User: The target is phosphoserine phosphatase from Vibrio: MNVIFDFDNTLLPEESTVEVLKIALSHKKGGDKTMRYLAEIAPRAFAGRATWQEKLIMLRTAMFVTRQTIDQYVASRVDALDPILKETFRSLTDKGVKLHVISGGYTEWIAPLLDAWEIQYDQLTANRFIWLGNRVLSIRPSPLLSSKGKVQVIEQWKSQHKTTGKFIIVGDGSADQDTLRYHASDAFVSAEYFQNNQLPSMERMRRASTPAEVGQHIDHFLTQLSPAA

The starting nanobody, numbered sequentially like the target, is: QVQLQESGGGLVQAGGSLRLSCAASGSIYYIASMGWYRQAPGKQRELVAHSISDDNLKYADSVKGRFTISRDNAKNTVYLQMNSLKPEDTAVYYCNAFIRLSETYFRKYWGQGTQVTVSS

Backbone model:
């Protein structure tokens, strides 16, 4: 059995990329305007509808990010994981469940945060930067820059790592729900406790209105999806 | 390869003061943050104070106005000035730091702890 966690608004109570960019732009003239403009274009970019000019603006803004920016962000969020979610990870590990993380955020802060939270996992797939020294040069191409990328990543895990068994995905967004709709995952726990995107109901979907319900719904699906001995 | 060494703990009467120090040593590229946690017997470890940057300091509500965190970045050292100590401040105090060793190594480190005991 496999459980896949989204990161932002599922484990971390915010959008990490937005918060990192706020730090990177905090002392730049026009930073507030840039952040508002990025909020307008980011949903279009994720849906594959950004213009080349909008993509260029996103790239130029990412170039303000430094390793020091990221390191200070990580340091400020080392206590951000809800203790109930941390206990859920420990409990699932004790049951022999394989734990995975998929995120449209960036490995450069997700991996150190998972380490700081003392979370063990089998697979982490997220976006990455291309670096020039301590400054971002570019964004590495990735399926996770688009709304359908999570389906592609799970299928890659299955094919490249010969991973077997059922997958339960935990997340707050339509991209997470799409993994169930397109049969990359077998069950969906909708994380509605940091934000609620009011995703439509579907078969093999349960809603977690609190962090405690995440473990309860996972346990339900572990029973429902277990093969008969 | 990285070590955090606390000093300055001990026994003090209520109303007294102590100053804790923690020095980081080893092959260090830079230190992103340093701070202090404490753990009383039978309780969970809790944040006391954290210096993320010179203008980004965080304190537990129970110590605001009594404790002051400061850093000396040239010495890779954090200080905790503890004034108006109460018996409830009795705990083992742990230094904590987020340290970058290389482009690929950025980790949390803990000291071994120093005992602070406040007698009534």
């Amino acid at each position: 059995m496999n459980v896949i966690f989204d990161f932002d608004n599922t484990l971390l109570p915010e959008e990490s990329t937005v918060e990192v960019l706020k730090i990177a732009l905090s002392h730049k003239k026009g930073g507030d305007k840039t952040m508002r403009y990025l909020a307008e274009i980011a949903p279009r970019a994720f849906a594959g509808r950004a213009t080349w000019q909008e993509k260029l603006i996103m790239l130029r803004t990412a170039m303000f990010v430094t390793r020091q920016t990221i390191d200070q962000y990580v340091a400020s969020r080392v206590d951000a994981l809800d203790p109930i979610l941390k206990e859920t990870f420990r409990s699932l590990t004790d049951k022999g469940v394989k734990l995975h993380v998929i995120s449209g955020g960036y490995t450069e802060w997700i991996a150190p945060l998972l380490d700081a939270w003392e979370i063990q996992y089998d697979q982490l797939t997220a976006n990455r930067f291309i670096w020039l020294g301590n400054r971002v040069l570019s964004i590495r191409p990735s399926p996770l820059l688009s709304s359908k990328g999570k389906v592609q990543v799970i299928e890659q895990w299955k094919s490249q790592h010969k991973t077997t068994g059922k997958f339960i995905i935990v997340g707050d967004g339509s991209a997470d729900q799409d993994t169930l709709r397109y049969h990359a995952s077998d069950a969906f726990v909708s994380a509605e406790y940091f934000q609620n995107n009011q995703l439509p109901s579907m078969e093999r979907m349960r809603r977690a209105s609190t962090p405690a319900e995440v473990g309860q719904h996972i346990d339900h699906f572990l029973t429902q999806l277990s093969p008969a001995a | 390869q990285v070590q955090l060494q606390e000093s300055g703990g001990g026994l003090v009467q209520a109303g007294g003061s102590l100053r804790l120090s923690c020095a980081a040593s080893g092959s260090i590229y830079y230190i992103a943050s340093m701070g202090w946690y404490r753990q009383a017997p039978g309780k969970q470890r809790e944040l006391v104070a954290h210096s993320i940057s010179d203008d980004n300091l965080k304190y537990a509500d129970s110590v605001k106005g009594r404790f002051t965190i400061s850093r000396d970045n040239a010495k890779n050292t954090v200080y905790l000035q503890m004034n108006s100590l109460k018996p409830e401040d009795t705990a083992v105090y742990y230094c904590n730091a987020f340290i970058r060793l290389s482009e690929t190594y950025f980790r949390k480190y803990w000291g071994q702890g120093t005992q602070v005991t406040v007698s009534s």

Model: Every structure and binding effect described here is computed rather than measured.

User: What does A32V do in the nanobody's CDR1?

Model: Ala32 rests against the target's Asp71. With valine there, the design ranks worse and has no reliable pose. The branched side chain may be too bulky for this arrangement of the interface, so alanine stays.

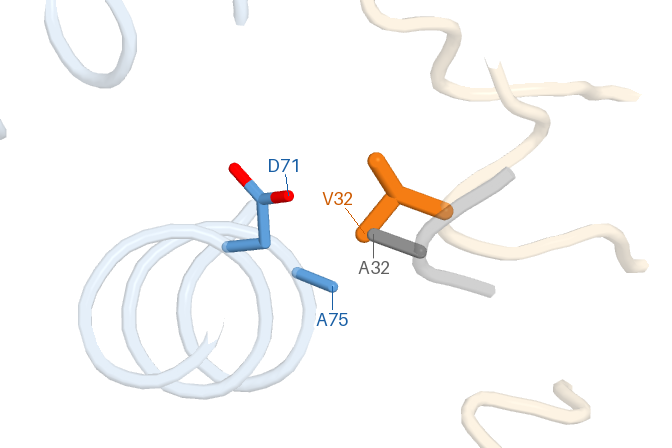
A32V near target Asp71 and Ala75, with the old side chain gray, the new one orange and target residues blue. The close-ups each come from a single predicted structure, whose polar contacts are dashed; some don't hold up in repeat predictions, and the text doesn't count them.

User: What about Y30H/F98I?

Model: In CDR1, Tyr30 lies against the target's Gln68 and Asp71 and hydrogen-bonds to the latter. In CDR3, Phe98 covers a hydrophobic target patch of Val74, Ala75, Val78 and Ala116. The pair is predicted to be damaging and is dropped. No dependable pose emerges, though both smaller side chains could leave gaps.

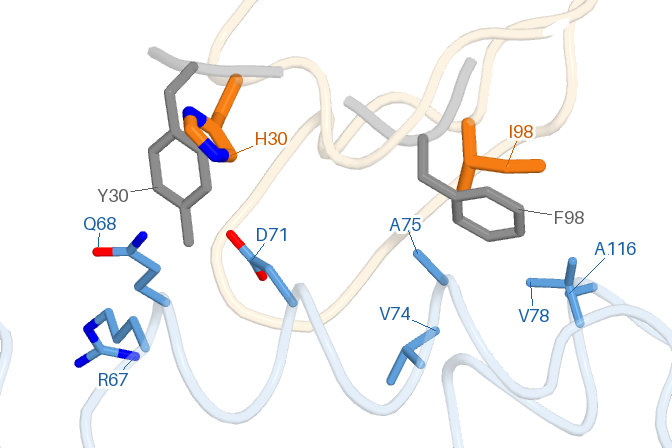
Y30H/F98I with target Arg67, Gln68, Asp71, Val74, Ala75, Val78 and Ala116.

User: How does Y29H fare?

Model: Tyr29 in CDR1 makes a hydrogen bond to the target's Asn134. Histidine ranks worse, so the starting design stands. Its shorter side chain might not reach that partner, but the modelled complex is too uncertain to tell.

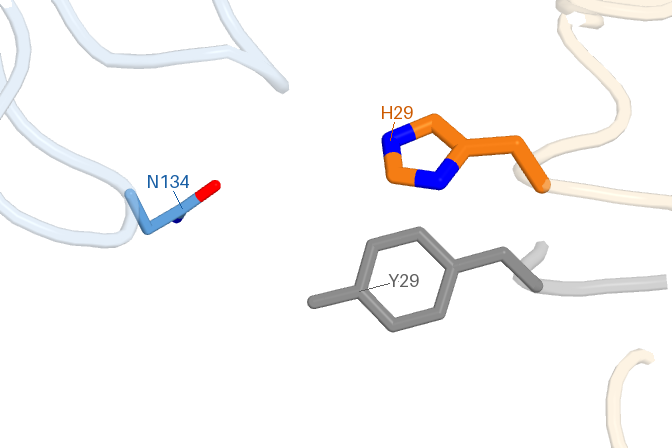
Y29H beside target Asn134.

User: And F98V by itself?

Model: This round isolates the ring covering the target's Val74, Ala75, Val78 and Ala116. The mutation is predicted to be damaging, and Phe98 is retained. The variant has no trustworthy pose, but valine, though hydrophobic, probably cannot span the patch as phenylalanine does.

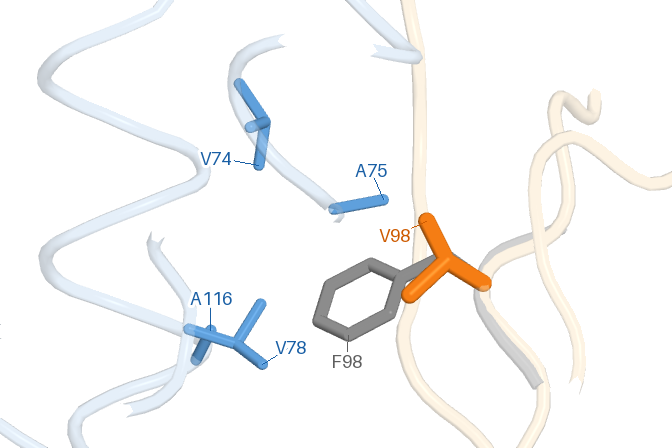
F98V laid onto the earlier pose, with target Val74, Ala75, Val78 and Ala116.

User: What happens with N56I in CDR2?

Model: Asn56 has no consistent contact with the target. Isoleucine ranks better, making this the best design so far. It just grazes the target's Gln72, perhaps offering a nonpolar surface to the glutamine's methylene groups, although so light a contact explains little.

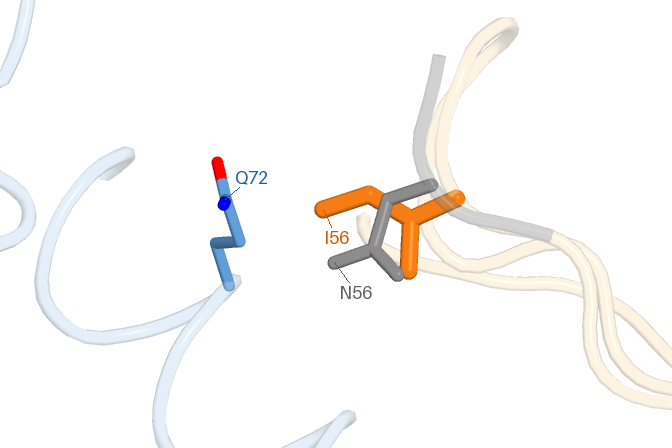
N56I beside target Gln72.

User: With Ile56 in place, what does S33N/F98K/K108R do?

Model: Ser33 in CDR1 brushes target Ala75, and Phe98 sits on the hydrophobic patch. Lys108 in CDR3 touches target Ala116, hydrogen-bonds to its backbone and forms a salt bridge with target Glu118. The combination ranks worse and is set aside, with no clear pose. Putting lysine's charge on a nonpolar patch is a plausible cost, though the mutations cannot be separated.

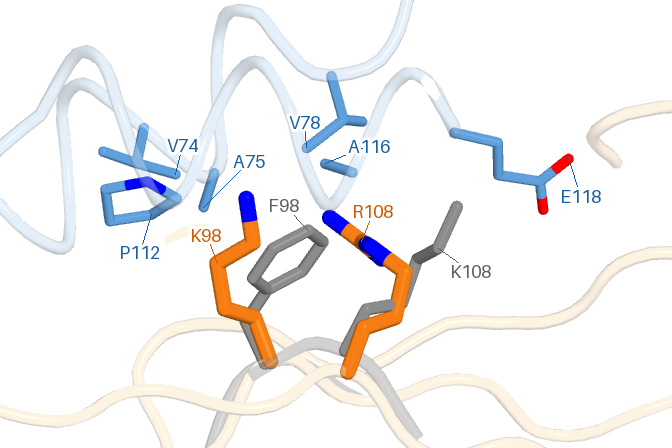
F98K/K108R laid onto the earlier pose, with target residues including Val74, Val78, Ala116 and Glu118.

User: What about Y30E?

Model: Tyr30 now leans on the target's Gln68 and Asp71, hydrogen-bonding to Asp71 and to the backbone of Gln68. Glutamate is predicted to be severely damaging, so tyrosine stays. The pose is unresolved, but the mutation removes a ring and a hydrogen-bond donor, and probably brings a negative charge close to the target's aspartate.

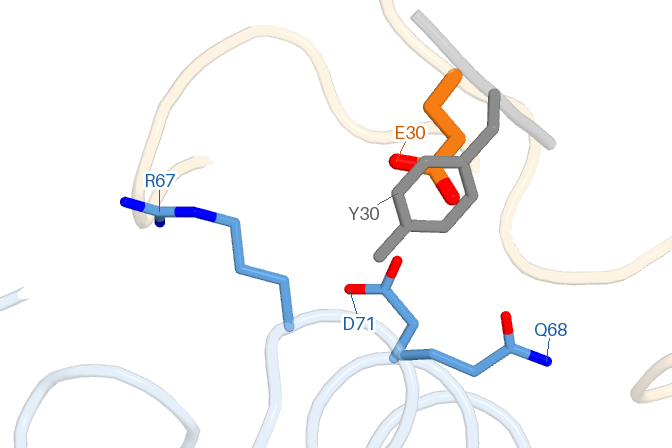
Y30E with target Arg67, Gln68 and Asp71.

User: How does S33I/H50M/F98L/R100K compare?

Model: Ser33 and CDR2's His50 skim target Ala75, with His50 also near target Val78, while Phe98 covers its patch. Arg100 in CDR3 forms a salt bridge with target Asp71 and lies against target Arg67 despite their like charges. This variant ranks far worse and is discarded. Without a reliable pose, I can only infer that preserving hydrophobicity at 98 and charge at 100 may not make up for the changed shapes.

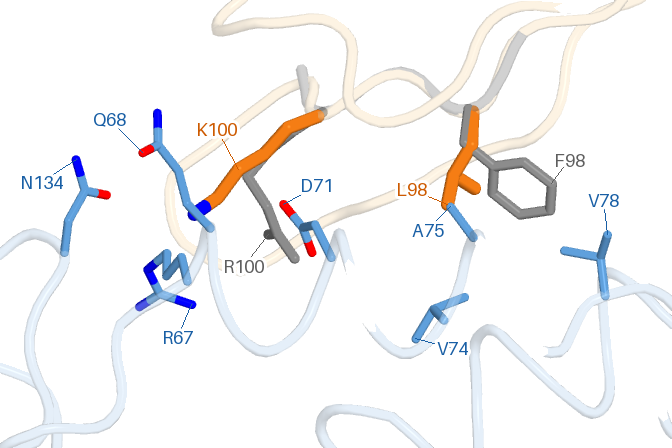
F98L/R100K laid onto the earlier pose, with target residues including Arg67, Asp71, Val74 and Val78.

User: And Y29S/Y30L/K58R/R107K?

Model: Tyr29 and CDR3's Arg107 have no regular target partner in the best design so far. Tyr30 bonds to target Gln68 and Asp71, and CDR2's Lys58 to the backbone of target Ser76. The set is predicted to be very damaging and is not kept. Its placement is uncertain, but leucine's inability to make Tyr30's side-chain hydrogen bonds may contribute.

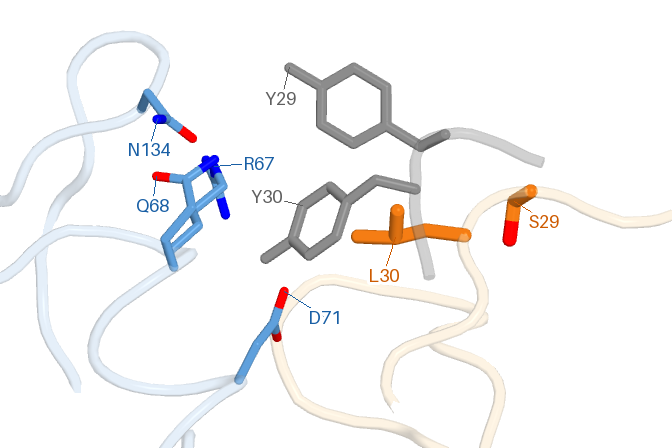
Y29S/Y30L with target Arg67, Gln68, Asp71 and Asn134.

User: What comes of Y29F/S33A/F106Y/R107S?

Model: Phe106 in CDR3 nestles against the target's Asp71, Val74 and Pro112. Ser33 only grazes target Ala75, and Tyr29 and Arg107 lack lasting contacts. Together the mutations rank far worse, and none is carried forward. There is no convincing pose, and the old contacts do not reveal which mutation is responsible.

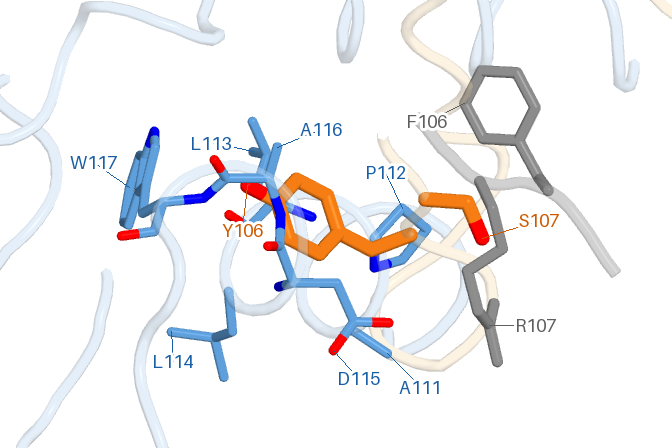
F106Y/R107S laid onto the earlier pose, with the target stretch from Ala111 to Trp117.

User: What does Y30W do?

Model: It replaces the tyrosine that touches and hydrogen-bonds to target Gln68 and Asp71. Tryptophan ranks far worse and is dropped, with no settled pose. Taken with Y30E, this suggests that the site, as currently arranged, suits tyrosine's size and hydroxyl, and that an aromatic ring alone is insufficient.

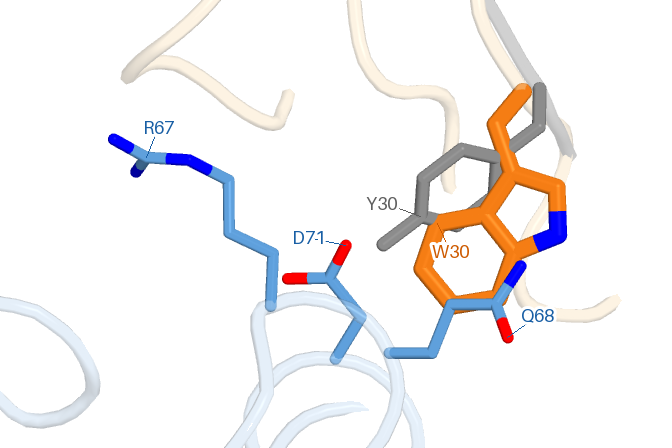
Y30W laid onto the earlier pose, with target Arg67, Gln68 and Asp71.

User: How about S53T/F106I?

Model: Ser53 in CDR2 has no stable target contact, while Phe106 meets target Asp71, Val74 and Pro112. The pair is predicted to be advantageous and gives the best design so far. Thr53 now rests on target Gln72, while Ile106 keeps only Pro112. The binder's His50 settles against target Ala75, and Tyr30 trades packing on target Gln68 for another hydrogen bond to it. These gains may outweigh the lost ring contacts, but neither mutation is tested alone.

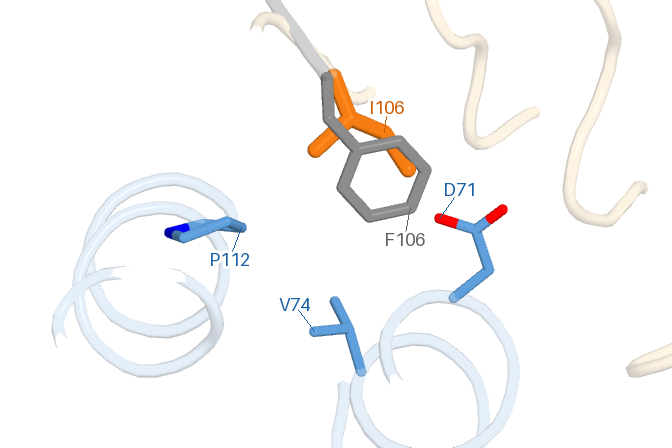
F106I with target Asp71, Val74 and Pro112.

User: From there, what does R100Y/E103Y do?

Model: Arg100 touches target Arg67 and forms its salt bridge with target Asp71, while Glu103, also in CDR3, has a backbone hydrogen bond with that arginine. The double mutation ranks far worse, so both residues stay. The complex cannot be placed with confidence, but losing the salt bridge and fitting in two bulky rings are plausible costs.

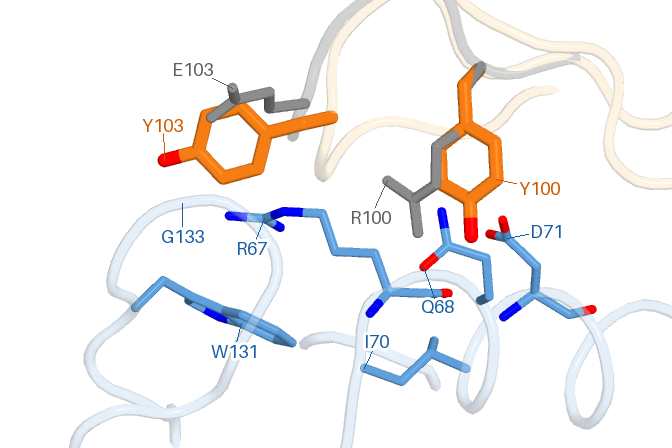
R100Y/E103Y laid onto the earlier pose, with target residues including Arg67, Asp71 and Trp131.

User: And S33A/I52T/E103S/T104D?

Model: Ile52 in CDR2 lies across target Gln72 and Ser76, and Ser33 brushes target Ala75. Glu103 bonds to target Arg67, which Thr104 only skims. This round is predicted to be strongly damaging and is not adopted. Thr52 and Ser103 lose their hold, while Ala33 and Asp104 remain marginal. The binder's His50, Thr53 and Phe98 also lose packing, although its Tyr105 gains target Glu108, Ala111 and Pro112. The smaller, polar residue at 52 may help loosen CDR2.

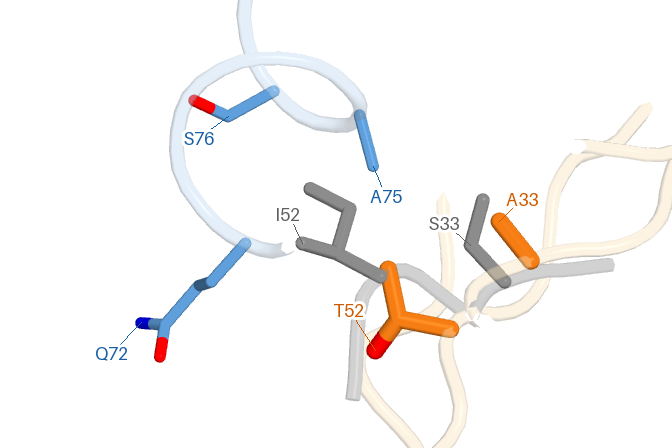
S33A/I52T with target Gln72, Ala75 and Ser76.

User: What about S33G/I52V/F98I/R100N?

Model: Ser33 and Ile52 have those same contacts, Phe98 now meets target Val74, Pro112 and Ala116, and Arg100 pairs with target Asp71. The result ranks far worse, leaving the best design so far unchanged. No firm pose emerges, but every side chain shrinks, so packing and a salt bridge are probably lost together.

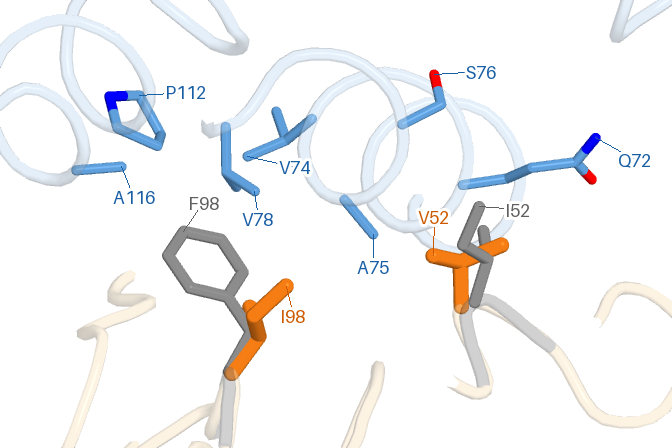
I52V/F98I laid onto the earlier pose, with target residues including Gln72, Val74, Ser76 and Ala116.

User: How does A32V/T104L/I106Y fare?

Model: Ala32 touches target Asp71, Thr104 grazes target Arg67, and Ile106 rests on target Pro112. This combination ranks far better and becomes the best design so far.

The pose shifts. Leu104 lies against the target's Thr107, Glu108 and Arg128, while Tyr106 contacts its Asp71, Val74 and Pro112 and hydrogen-bonds to Asp71. Val32 stays on that aspartate, Phe98 regains target Ala75, and Tyr30 gives up hydrogen bonds to target Gln68 and Asp71. Broader CDR3 packing and a new donor for the aspartate probably help. A32V ranks worse alone, and Tyr106 appears in an earlier set that ranks far worse, so their value may depend on their neighbours.

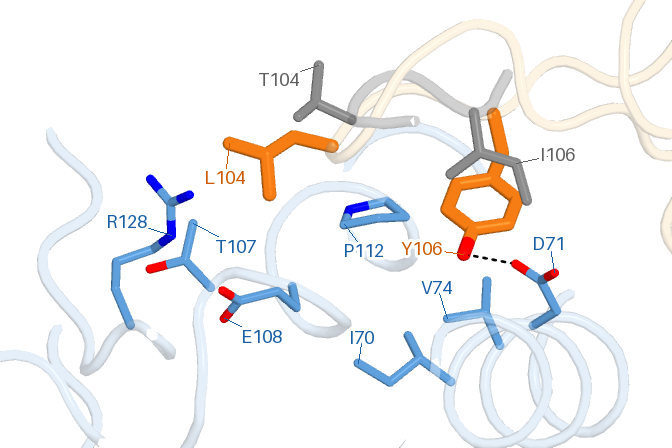
T104L/I106Y with target residues including Asp71, Val74, Thr107, Glu108, Pro112 and Arg128.

User: On that design, what does D54G/K58E/E103D/Y105L do?

Model: CDR2's Asp54 and Lys58 have no persistent target contacts here. Glu103 touches target Arg67 and forms a salt bridge with it, and Tyr105 brushes target Asp115. The set is predicted to be advantageous and is kept.

Asp103 forms salt bridges with both target Arg67 and Arg128. Glu58 rests on target Ser76, Gly54 skims target Gln68 and Gln72, and Leu105 has no steady partner. Thr53 swaps its packing for hydrogen bonds to those glutamines, and framework Tyr37 gains packing against target Asp79. The shorter acid may fit between the arginines, and glycine may let CDR2 approach more closely, but neither effect is isolated.

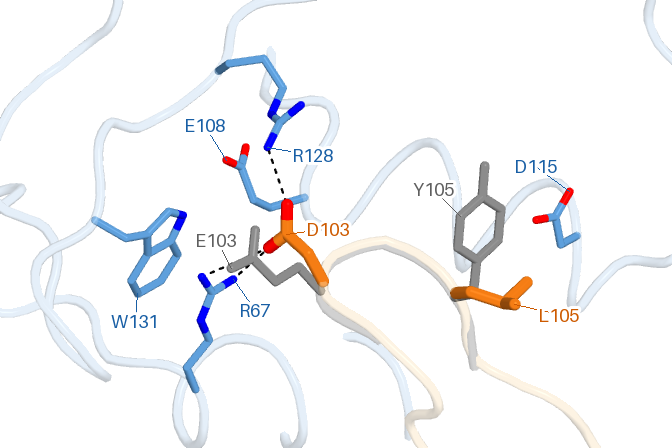
E103D/Y105L with target Arg67, Glu108, Asp115, Arg128 and Trp131.

User: Which design is best overall, and what does this target want from a binder?

Model: The best carries A32V/S53T/D54G/N56I/K58E/E103D/T104L/Y105L/F106Y. It ranks far better than the start, and its interface is predicted with confidence.

Its sequence is: QVQLQESGGGLVQAGGSLRLSCAASGSIYYIVSMGWYRQAPGKQRELVAHSITGDILEYADSVKGRFTISRDNAKNTVYLQMNSLKPEDTAVYYCNAFIRLSDLLYRKYWGQGTQVTVSS

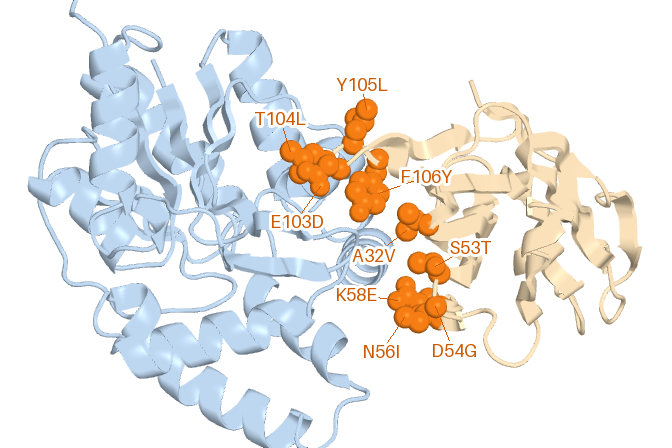
The whole final complex, with the target pale blue, the binder pale orange and side chains that differ from the start as orange spheres.

The predictions favor surrounding the target's helical Asp71 with a positive charge from Arg100, a hydrogen bond from Tyr106 and compact packing from Val32. Beside these, they favor an aromatic Phe98 over target Val74, Ala75 and Val78. Elsewhere in CDR3, the preferred design has an acid at 103 for target Arg67 and Arg128, a nonpolar Leu104 against target Thr107, Glu108 and Arg128, and Lys108 donating to the backbone of target Ala116.

In CDR2, they favor hydrophobic Ile52 and Ile56 around target Gln72, with Thr53 supplying hydrogen bonds, while framework Tyr37 bonds to target Asp79. Many of these residues arrive together or are never varied alone, so the support is mostly for the combination.

The predictions argue against replacing Phe98 with an aliphatic or charged residue and, less directly, against shrinking Ile52 or replacing Arg100. They also disfavor changing Tyr30 while it bonds to target Asp71, whether to an acid or to a larger ring.